Researcher: The target is an SCP2 domain-containing protein: MYPLLSEDWIRQYAEVWKDNTKAIEGTKGLDMIVEMSVSDRDRAPVHIHVNNDGIIDYAGPKLDGKDPKFNLAAPAETWRKVATKEMGVRRAVTGPIKFKGSLATALRHFKGLEAALHQFADVPTDWDA

The starting minibinder is: MTEEERRRELQRQGYNYFVENPDEFEEEDKKGFALFVKFVREGNEEFAAILNDVLEAVIEAGITDPFDIGRIMFRAAREFAESR

Backbone model:
């Protein structure tokens, strides 16, 4: 099991992404760096780069000197609730997940965002770390 | 109904929901409402374009709850204000 949104976790997340057709299709056209963090942990944020084809071609530590267009931060419990569908993604992104980025872009790619967040449950995760 | 009429109807629903239920909203939403009203009343064309884009995205996402629509509009106003 990997600590939520650790470097090892995000690498496993990127491997799972390769078979997630909803995430791939729903993120075509984004071509952006996404920063994600656990707001109630002392762990550094991680980055992914989702390219124009909806493929993750970087997953690892925060990229210095890069400007992530999307930033998502939430307590570990919030991430778990969204991943396990205890909390709907629409509800989560209006407050419980602190989101920074283009609202129009996030809404237009909502199916891809939803698939990406649900994919958290497909990674062997230590939610308590 | 035209796309413009749909956007105006959603804007009206989100606005009216806040006016009728202000205590359901968090402090940041209330600040966003004040900024939203300011930008709309002054005829800010740059904000109007942003708002139209956001409302069109709301339609595309299938979001119909006036509470959510209101929070999204007011957040758009806060973000516009911070970018200036």
């Amino acid at each position: 099991m990997y600590p939520l949104l650790s470097e090892d976790w995000i690498r496993q997340y990127a491997e799972v992404w390769k078979d997630n057709t909803k995430a791939i299709e729903g993120t075509k056209g984004l071509d952006m760096i996404v920063e994600m963090s656990v707001s109630d942990r002392d762990r550094a944020p991680v980055h992914i780069h989702v390219n124009n084809d909806g493929i993750i071609d970087y997953a690892g530590p925060k990229l210095d000197g890069k400007d992530p267009k999307f930033n998502l931060a939430a307590p570990a419990e919030t991430w778990r609730k969204v991943a396990t569908k205890e909390m709907g993604v629409r509800r989560a992104v209006t407050g419980p997940i602190k989101f920074k980025g283009s609202l129009a872009t996030a809404l237009r790619h909502f199916k891809g965002l939803e698939a990406a967040l649900h994919q958290f449950a497909d990674v062997p995760t230590d939610w308590d770390a | 109904m035209t796309e413009e009429e749909r956007r105006r109807e959603l804007q009206r629903q989100g606005y009216n929901y806040f006016v009728e239920n202000p205590d359901e909203f968090e402090e940041e939403d209330k600040k966003g409402f004040a900024l939203f009203v300011k930008f709309v009343r002054e005829g800010n064309e740059e904000f109007a374009a942003i708002l139209n884009d956001v409302l069109e995205a709301v339609i595309e996402a299938g979001i119909t709850d006036p509470f959510d629509i209101g929070r999204i509009m007011f957040r758009a106003a806060r973000e516009f204000a911070e970018s200036r």

Modeller: All structures and effects on binding here are computed estimates, untested by experiment.

Researcher: How does the binder mutation A57V compare with the starting design?

Modeller: It is predicted to do far worse. Ala57, in the binder's third helix, nestles against target Ala104, Leu107 and Arg108. With valine, no reliable complex emerges, suggesting too little room for a branched side chain.

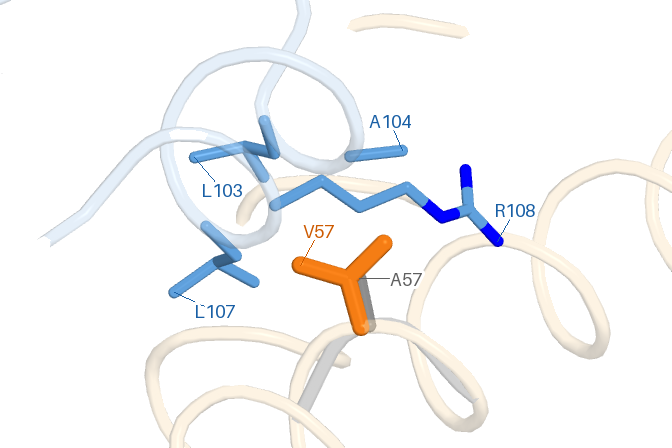
A57V is overlaid on the earlier design's pose, with the old side chain gray, the new one orange, and target Leu103, Ala104, Leu107 and Arg108 blue. Only one of the repeated predictions is pictured each time, with dashes for its possible hydrogen bonds; the text follows the consensus of the predictions, so the two can differ.

Researcher: Is the effect of R75N on affinity positive, negative or null?

Modeller: About null in the prediction, so the start remains the working design. In helix 4, Arg75 hydrogen-bonds to the backbone of target Phe99 and rests against Phe99 and Leu103. Asparagine keeps only the Leu103 contact, so the others may bring little net benefit.

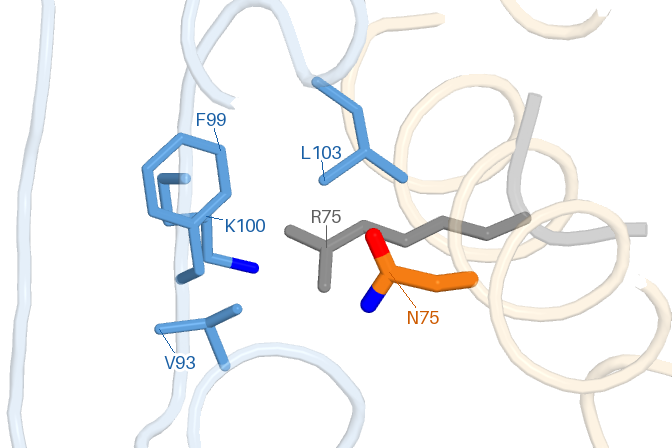
R75N is shown with target Val93, Phe99, Lys100 and Leu103.

Researcher: Does A57S tighten or loosen the modelled complex?

Modeller: It loosens it, so alanine stays. Its fit against target Ala104, Leu107 and Arg108 gives way to an uncertain binding mode. Serine is small, but its hydroxyl may be costly to bury there.

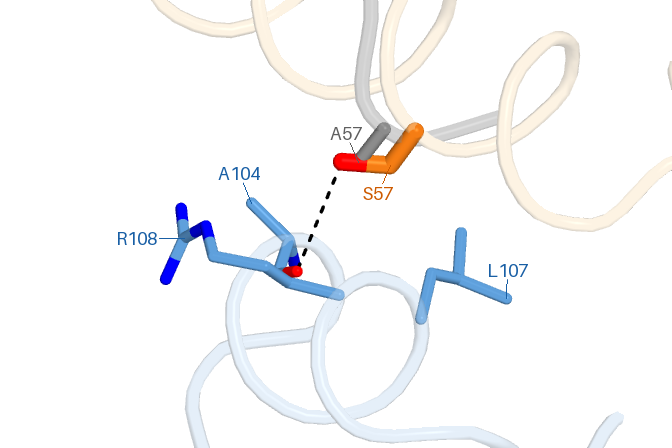
A57S appears beside target Ala104, Leu107 and Arg108.

Researcher: Does E56D/E79Q tend to improve or spoil binding?

Modeller: It greatly improves predicted binding, and this candidate becomes the working design. Binder position 56, in helix 3, only grazes target Arg108 either way. In helix 4, Glu79 merely brushes target Gly101 and Leu103, whereas Gln79 hydrogen-bonds to the Phe99 and Gly101 backbone and lies against Leu103. Its amide can donate hydrogen bonds, unlike a carboxylate, which may explain the gain. However, neither mutation is isolated, and binder Arg75 also shifts toward target Val93 and Thr94.

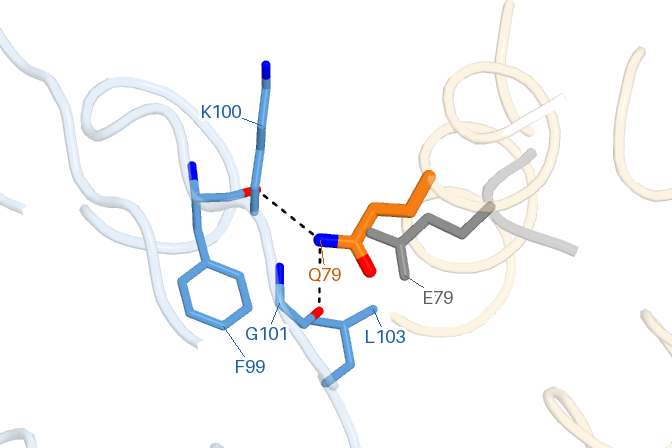
E79Q is shown with target Phe99, Lys100, Gly101 and Leu103.

Researcher: How does D53L/R71E compare with that working design?

Modeller: It is expected to fall far short. Beforehand, Asp53 in helix 3 makes a salt bridge and a backbone hydrogen bond with target Arg108, while Arg71 in helix 4 hydrogen-bonds to target Thr94. The candidate cannot be placed reliably, and losing either polar anchor could be responsible.

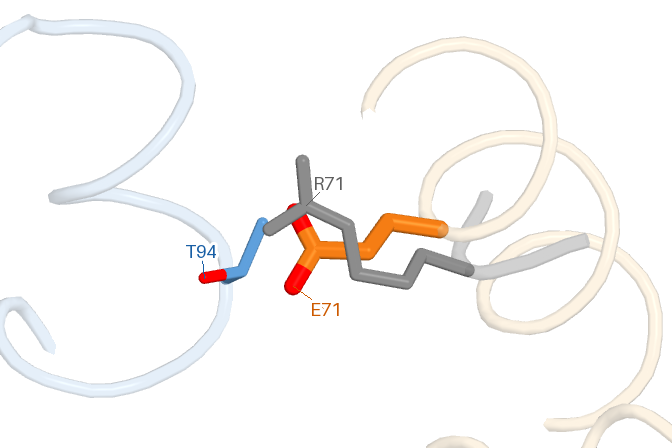
R71E appears beside target Thr94.

Researcher: What is the effect of A57M on affinity?

Modeller: Strongly negative, by prediction. Methionine is hydrophobic and flexible, yet yields no dependable bound structure. It is probably too long for alanine's niche among target Ala104, Leu107 and Arg108.

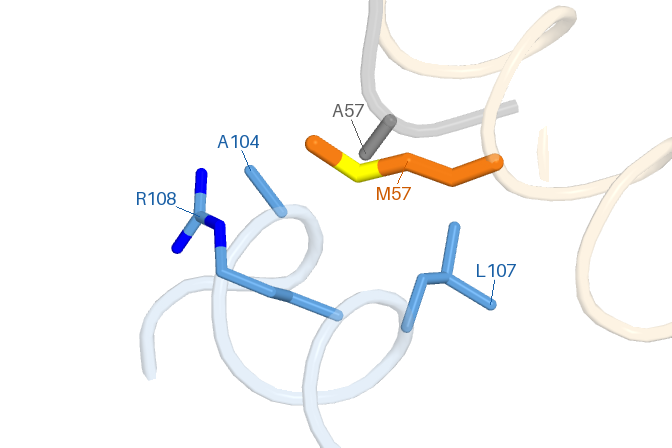
A57M is shown with target Ala104, Leu107 and Arg108.

Researcher: Does E26D/D29Q tighten or loosen the complex?

Modeller: It tightens the modelled complex, and both mutations carry forward. Binder loop position 26 has no lasting target contact before or after. In helix 2, Gln29 lightly touches target Thr94 and Gly95, where Asp29 has no steady contact. Binder Arg71 also trades its hydrogen bond to target Thr94 for contact with Arg91. These small changes don't clearly explain the gain.

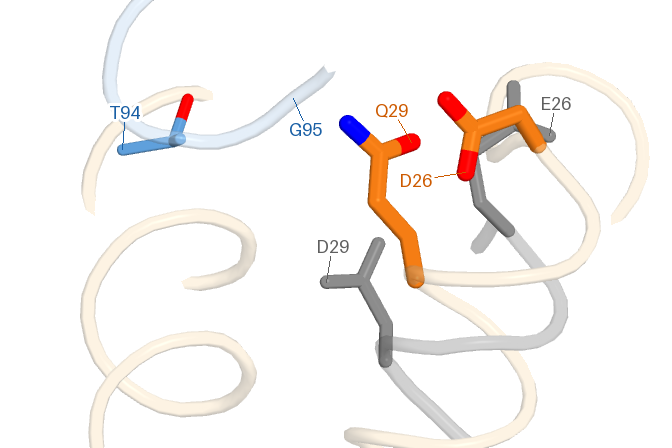
E26D/D29Q is shown with target Thr94 and Gly95.

Researcher: Would A77V/Q79E improve or spoil binding?

Modeller: It badly spoils predicted binding. Binder position 77, in helix 4, stays out of steady contact. Restoring Glu79 removes glutamine's hydrogen bonds to the backbone of target Phe99 and Gly101. That again points to the amide, although Val77 could affect the binder's own fold.

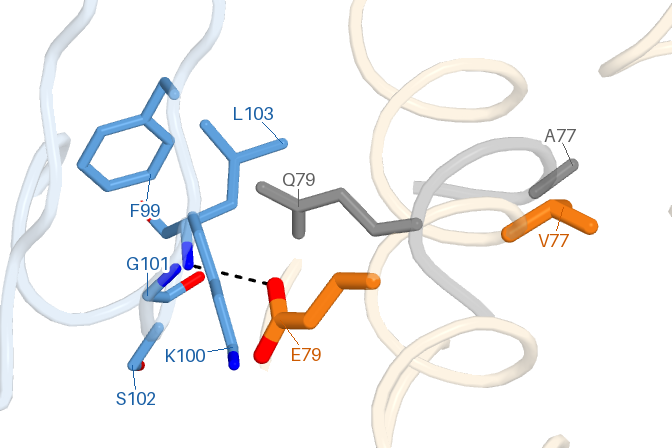
A77V/Q79E appears with target Phe99, Lys100, Gly101, Ser102 and Leu103.

Researcher: How does R75L fare against the working design?

Modeller: It is predicted to outperform it, and is kept. In this background, Arg75 hydrogen-bonds to the backbone of target Val93, Thr94, Gly95 and Ile97. Leucine gives up those bonds but still sits against Thr94 and Leu103, perhaps covering that patch without the cost of stripping water from a charge. Binder Arg71 also regains its hydrogen bond to target Thr94, and its charge no longer crowds that of target Arg91.

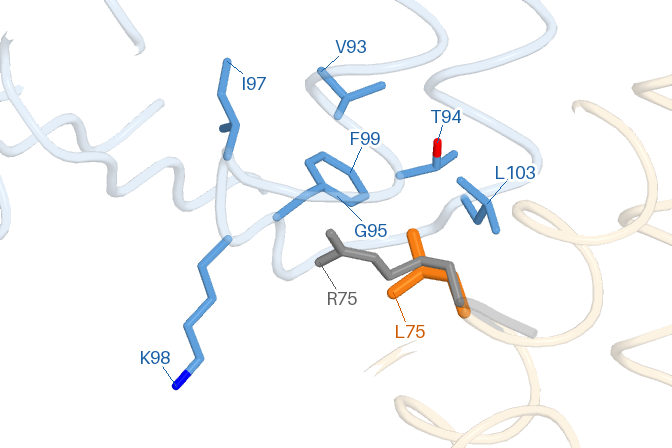
R75L is shown with target Val93, Thr94, Gly95, Ile97 and Leu103.

Researcher: Is Q29E/A57W positive, negative or null for affinity?

Modeller: The computed effect is strongly negative, with no trustworthy placement of the binder. In the working design, Gln29 now hydrogen-bonds to the backbone of target Thr94, and Ala57 meets target Ala104, Leu107 and Arg108. Tryptophan probably overfills that space, though a charge at 29 may contribute.

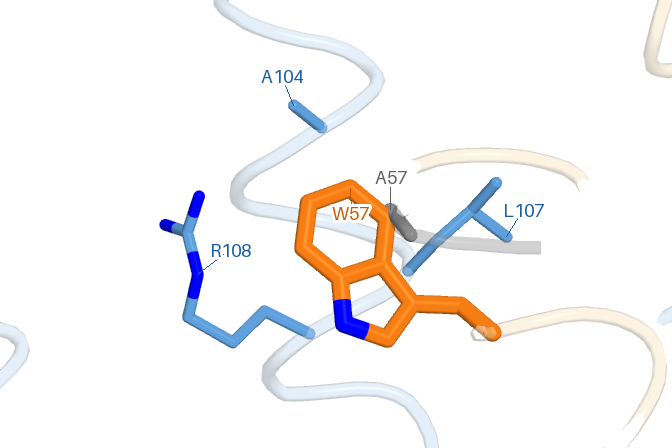
A57W appears beside target Ala104, Leu107 and Arg108.

Researcher: In the model, does Q29Y/Q79V tighten or loosen the complex?

Modeller: It loosens it greatly. Tyr29 replaces a bond to the backbone of target Thr94 with packing and another hydrogen bond to that residue. Val79 only skims target Phe99 and Gly101, its side chain unable to make glutamine's bonds. Binder Ile63 and Asp68 also lose their packing against target Arg90. The missing amide at 79 is a plausible cause, but is not isolated.

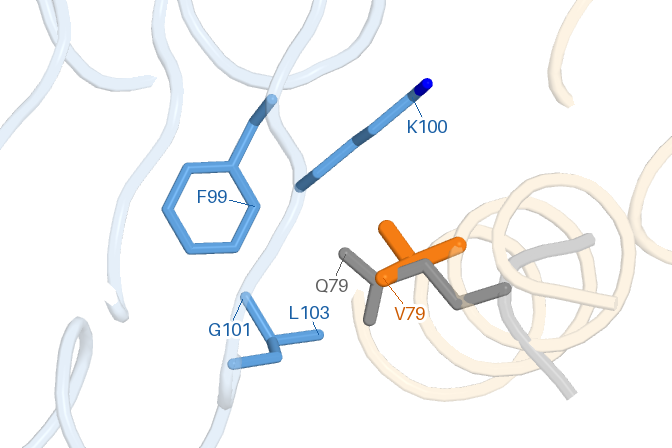
Q79V is shown with target Phe99, Lys100, Gly101 and Leu103.

Researcher: Does V54E/D68T tend to help or harm binding?

Modeller: It is predicted to harm it severely. Val54, in helix 3, touches target Leu103. Glutamate reaches Ala104 too, but puts a charge against nonpolar side chains. In helix 4, Thr68 keeps aspartate's contact with target Arg90 without the salt bridge. Either change could be costly.

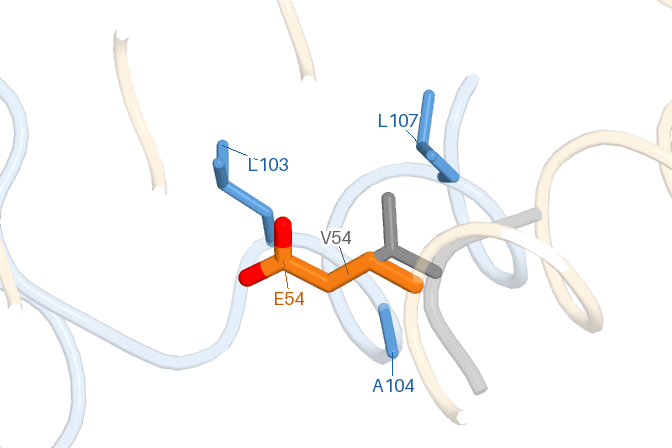
V54E appears beside target Leu103, Ala104 and Leu107.

Researcher: How does D53L/I72V compare with the working design?

Modeller: It is expected to underperform by a wide margin. Leu53 loses aspartate's salt bridge and backbone hydrogen bond with target Arg108, and hardly reaches the target. Ile72, in helix 4, spans target Leu103 and Leu107, while the shorter valine meets only Leu103. Both charge pairing and hydrophobic coverage may matter.

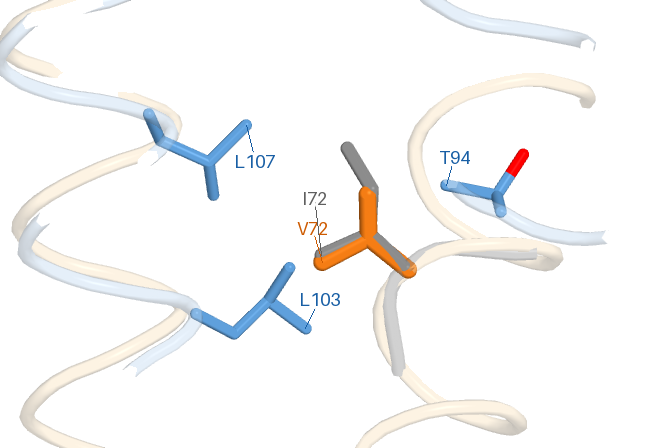
I72V is shown with target Thr94, Leu103 and Leu107.

Researcher: Which way, if any, does A57D/I63E move affinity?

Modeller: Sharply down in the prediction, leaving the bound arrangement unresolved. Aspartate brings bulk and charge to alanine's spot by target Ala104, Leu107 and Arg108. Ile63, in a binder loop, leans on target Arg90. Nearby arginines apparently aren't enough to make this pair of acids welcome.

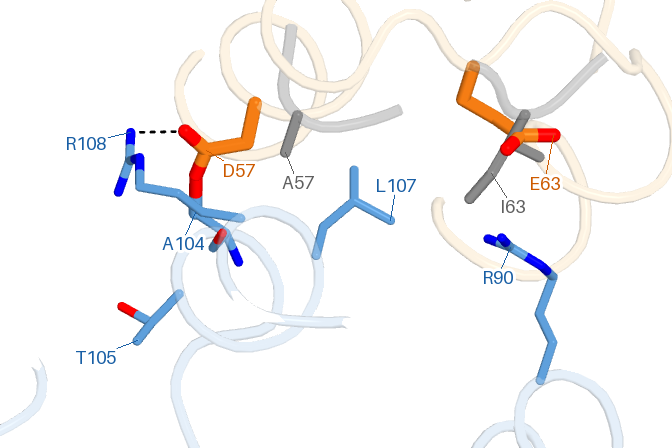
A57D/I63E appears with target Arg90, Ala104, Leu107 and Arg108.

Researcher: Does E60L/R71K make the complex tighter or looser?

Modeller: Looser, as modelled. In helix 3, Leu60 still lies along target Arg108 but lacks glutamate's salt bridge. Arg71 contacts target Arg91 and hydrogen-bonds to Thr94, whereas lysine only grazes Thr94. Binder Gln29 loses its bond there too. Lysine may lack the necessary reach, though the two mutations' effects cannot be separated.

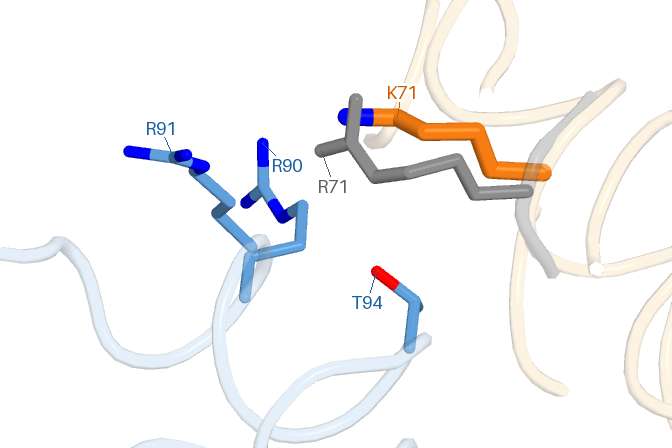
R71K is shown with target Arg90, Arg91 and Thr94.

Researcher: Is D53E/L75E likely to improve or spoil binding?

Modeller: It is predicted to spoil it badly. Glu53 keeps the salt bridge to target Arg108 and adds contact with Ala104, but loses the backbone hydrogen bond. Binder Glu60 also stops packing against that arginine. Glu75 retains leucine's contact with target Leu103 but not Thr94. The longer acid at 53 may disturb the fit, or the patch facing 75 may disfavor negative charge.

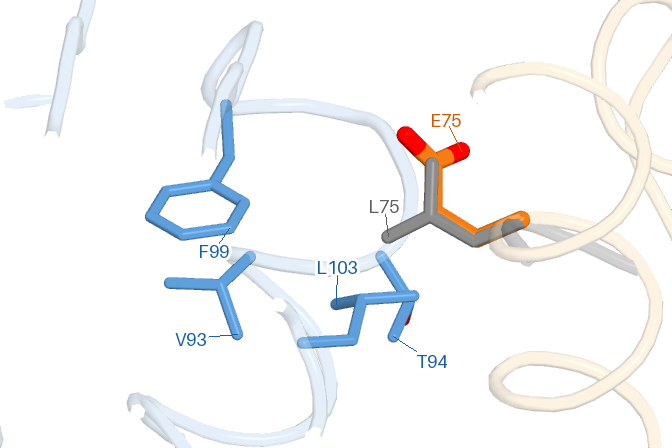
L75E appears beside target Val93, Thr94, Phe99 and Leu103.

Researcher: Which candidate ranks best overall?

Modeller: The one carrying E26D/D29Q/E56D/R75L/E79Q, which has a confidently modelled interface and is predicted to bind far better than the start: MTEEERRRELQRQGYNYFVENPDEFDEEQKKGFALFVKFVREGNEEFAAILNDVLDAVIEAGITDPFDIGRIMFLAARQFAESR

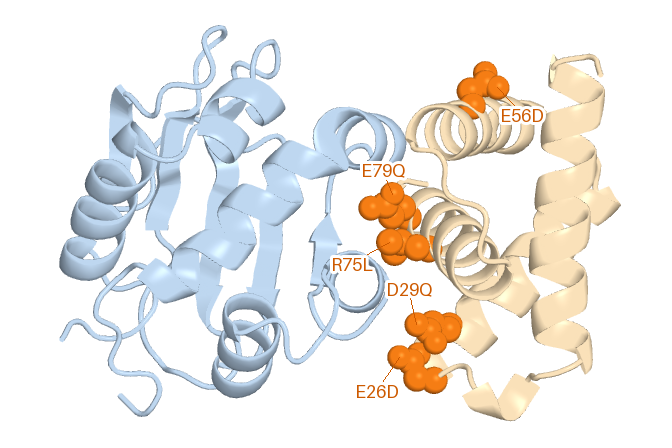
The final complex shows the target in pale blue and the binder in pale orange, with side chains that differ from the start as orange spheres.

Researcher: What does this target want from a binder?

Modeller: The predictions favor a close nonpolar fit over target Leu103, Ala104 and Leu107, supplied by binder Val54, Ala57, Ile72 and Leu75. Single mutations give the clearest evidence: alanine at 57 beats serine, valine and methionine, and leucine at 75 beats arginine.

Around that core, they favor binder Asp53 and Glu60 pairing with target Arg108, and binder Asp68 pairing with target Arg90, with binder Ile63 alongside. They also favor hydrogen bonds from binder Gln79 to the backbone of target Phe99 and Gly101, and from binder Gln29 and Arg71 to target Thr94. These preferences rest on paired mutations, so each is less certain.

Above all, the predictions argue against enlarging binder position 57. More tentatively, they discourage putting acids on the nonpolar patch, shortening Ile72, removing the salt bridges or giving up the amide at 79.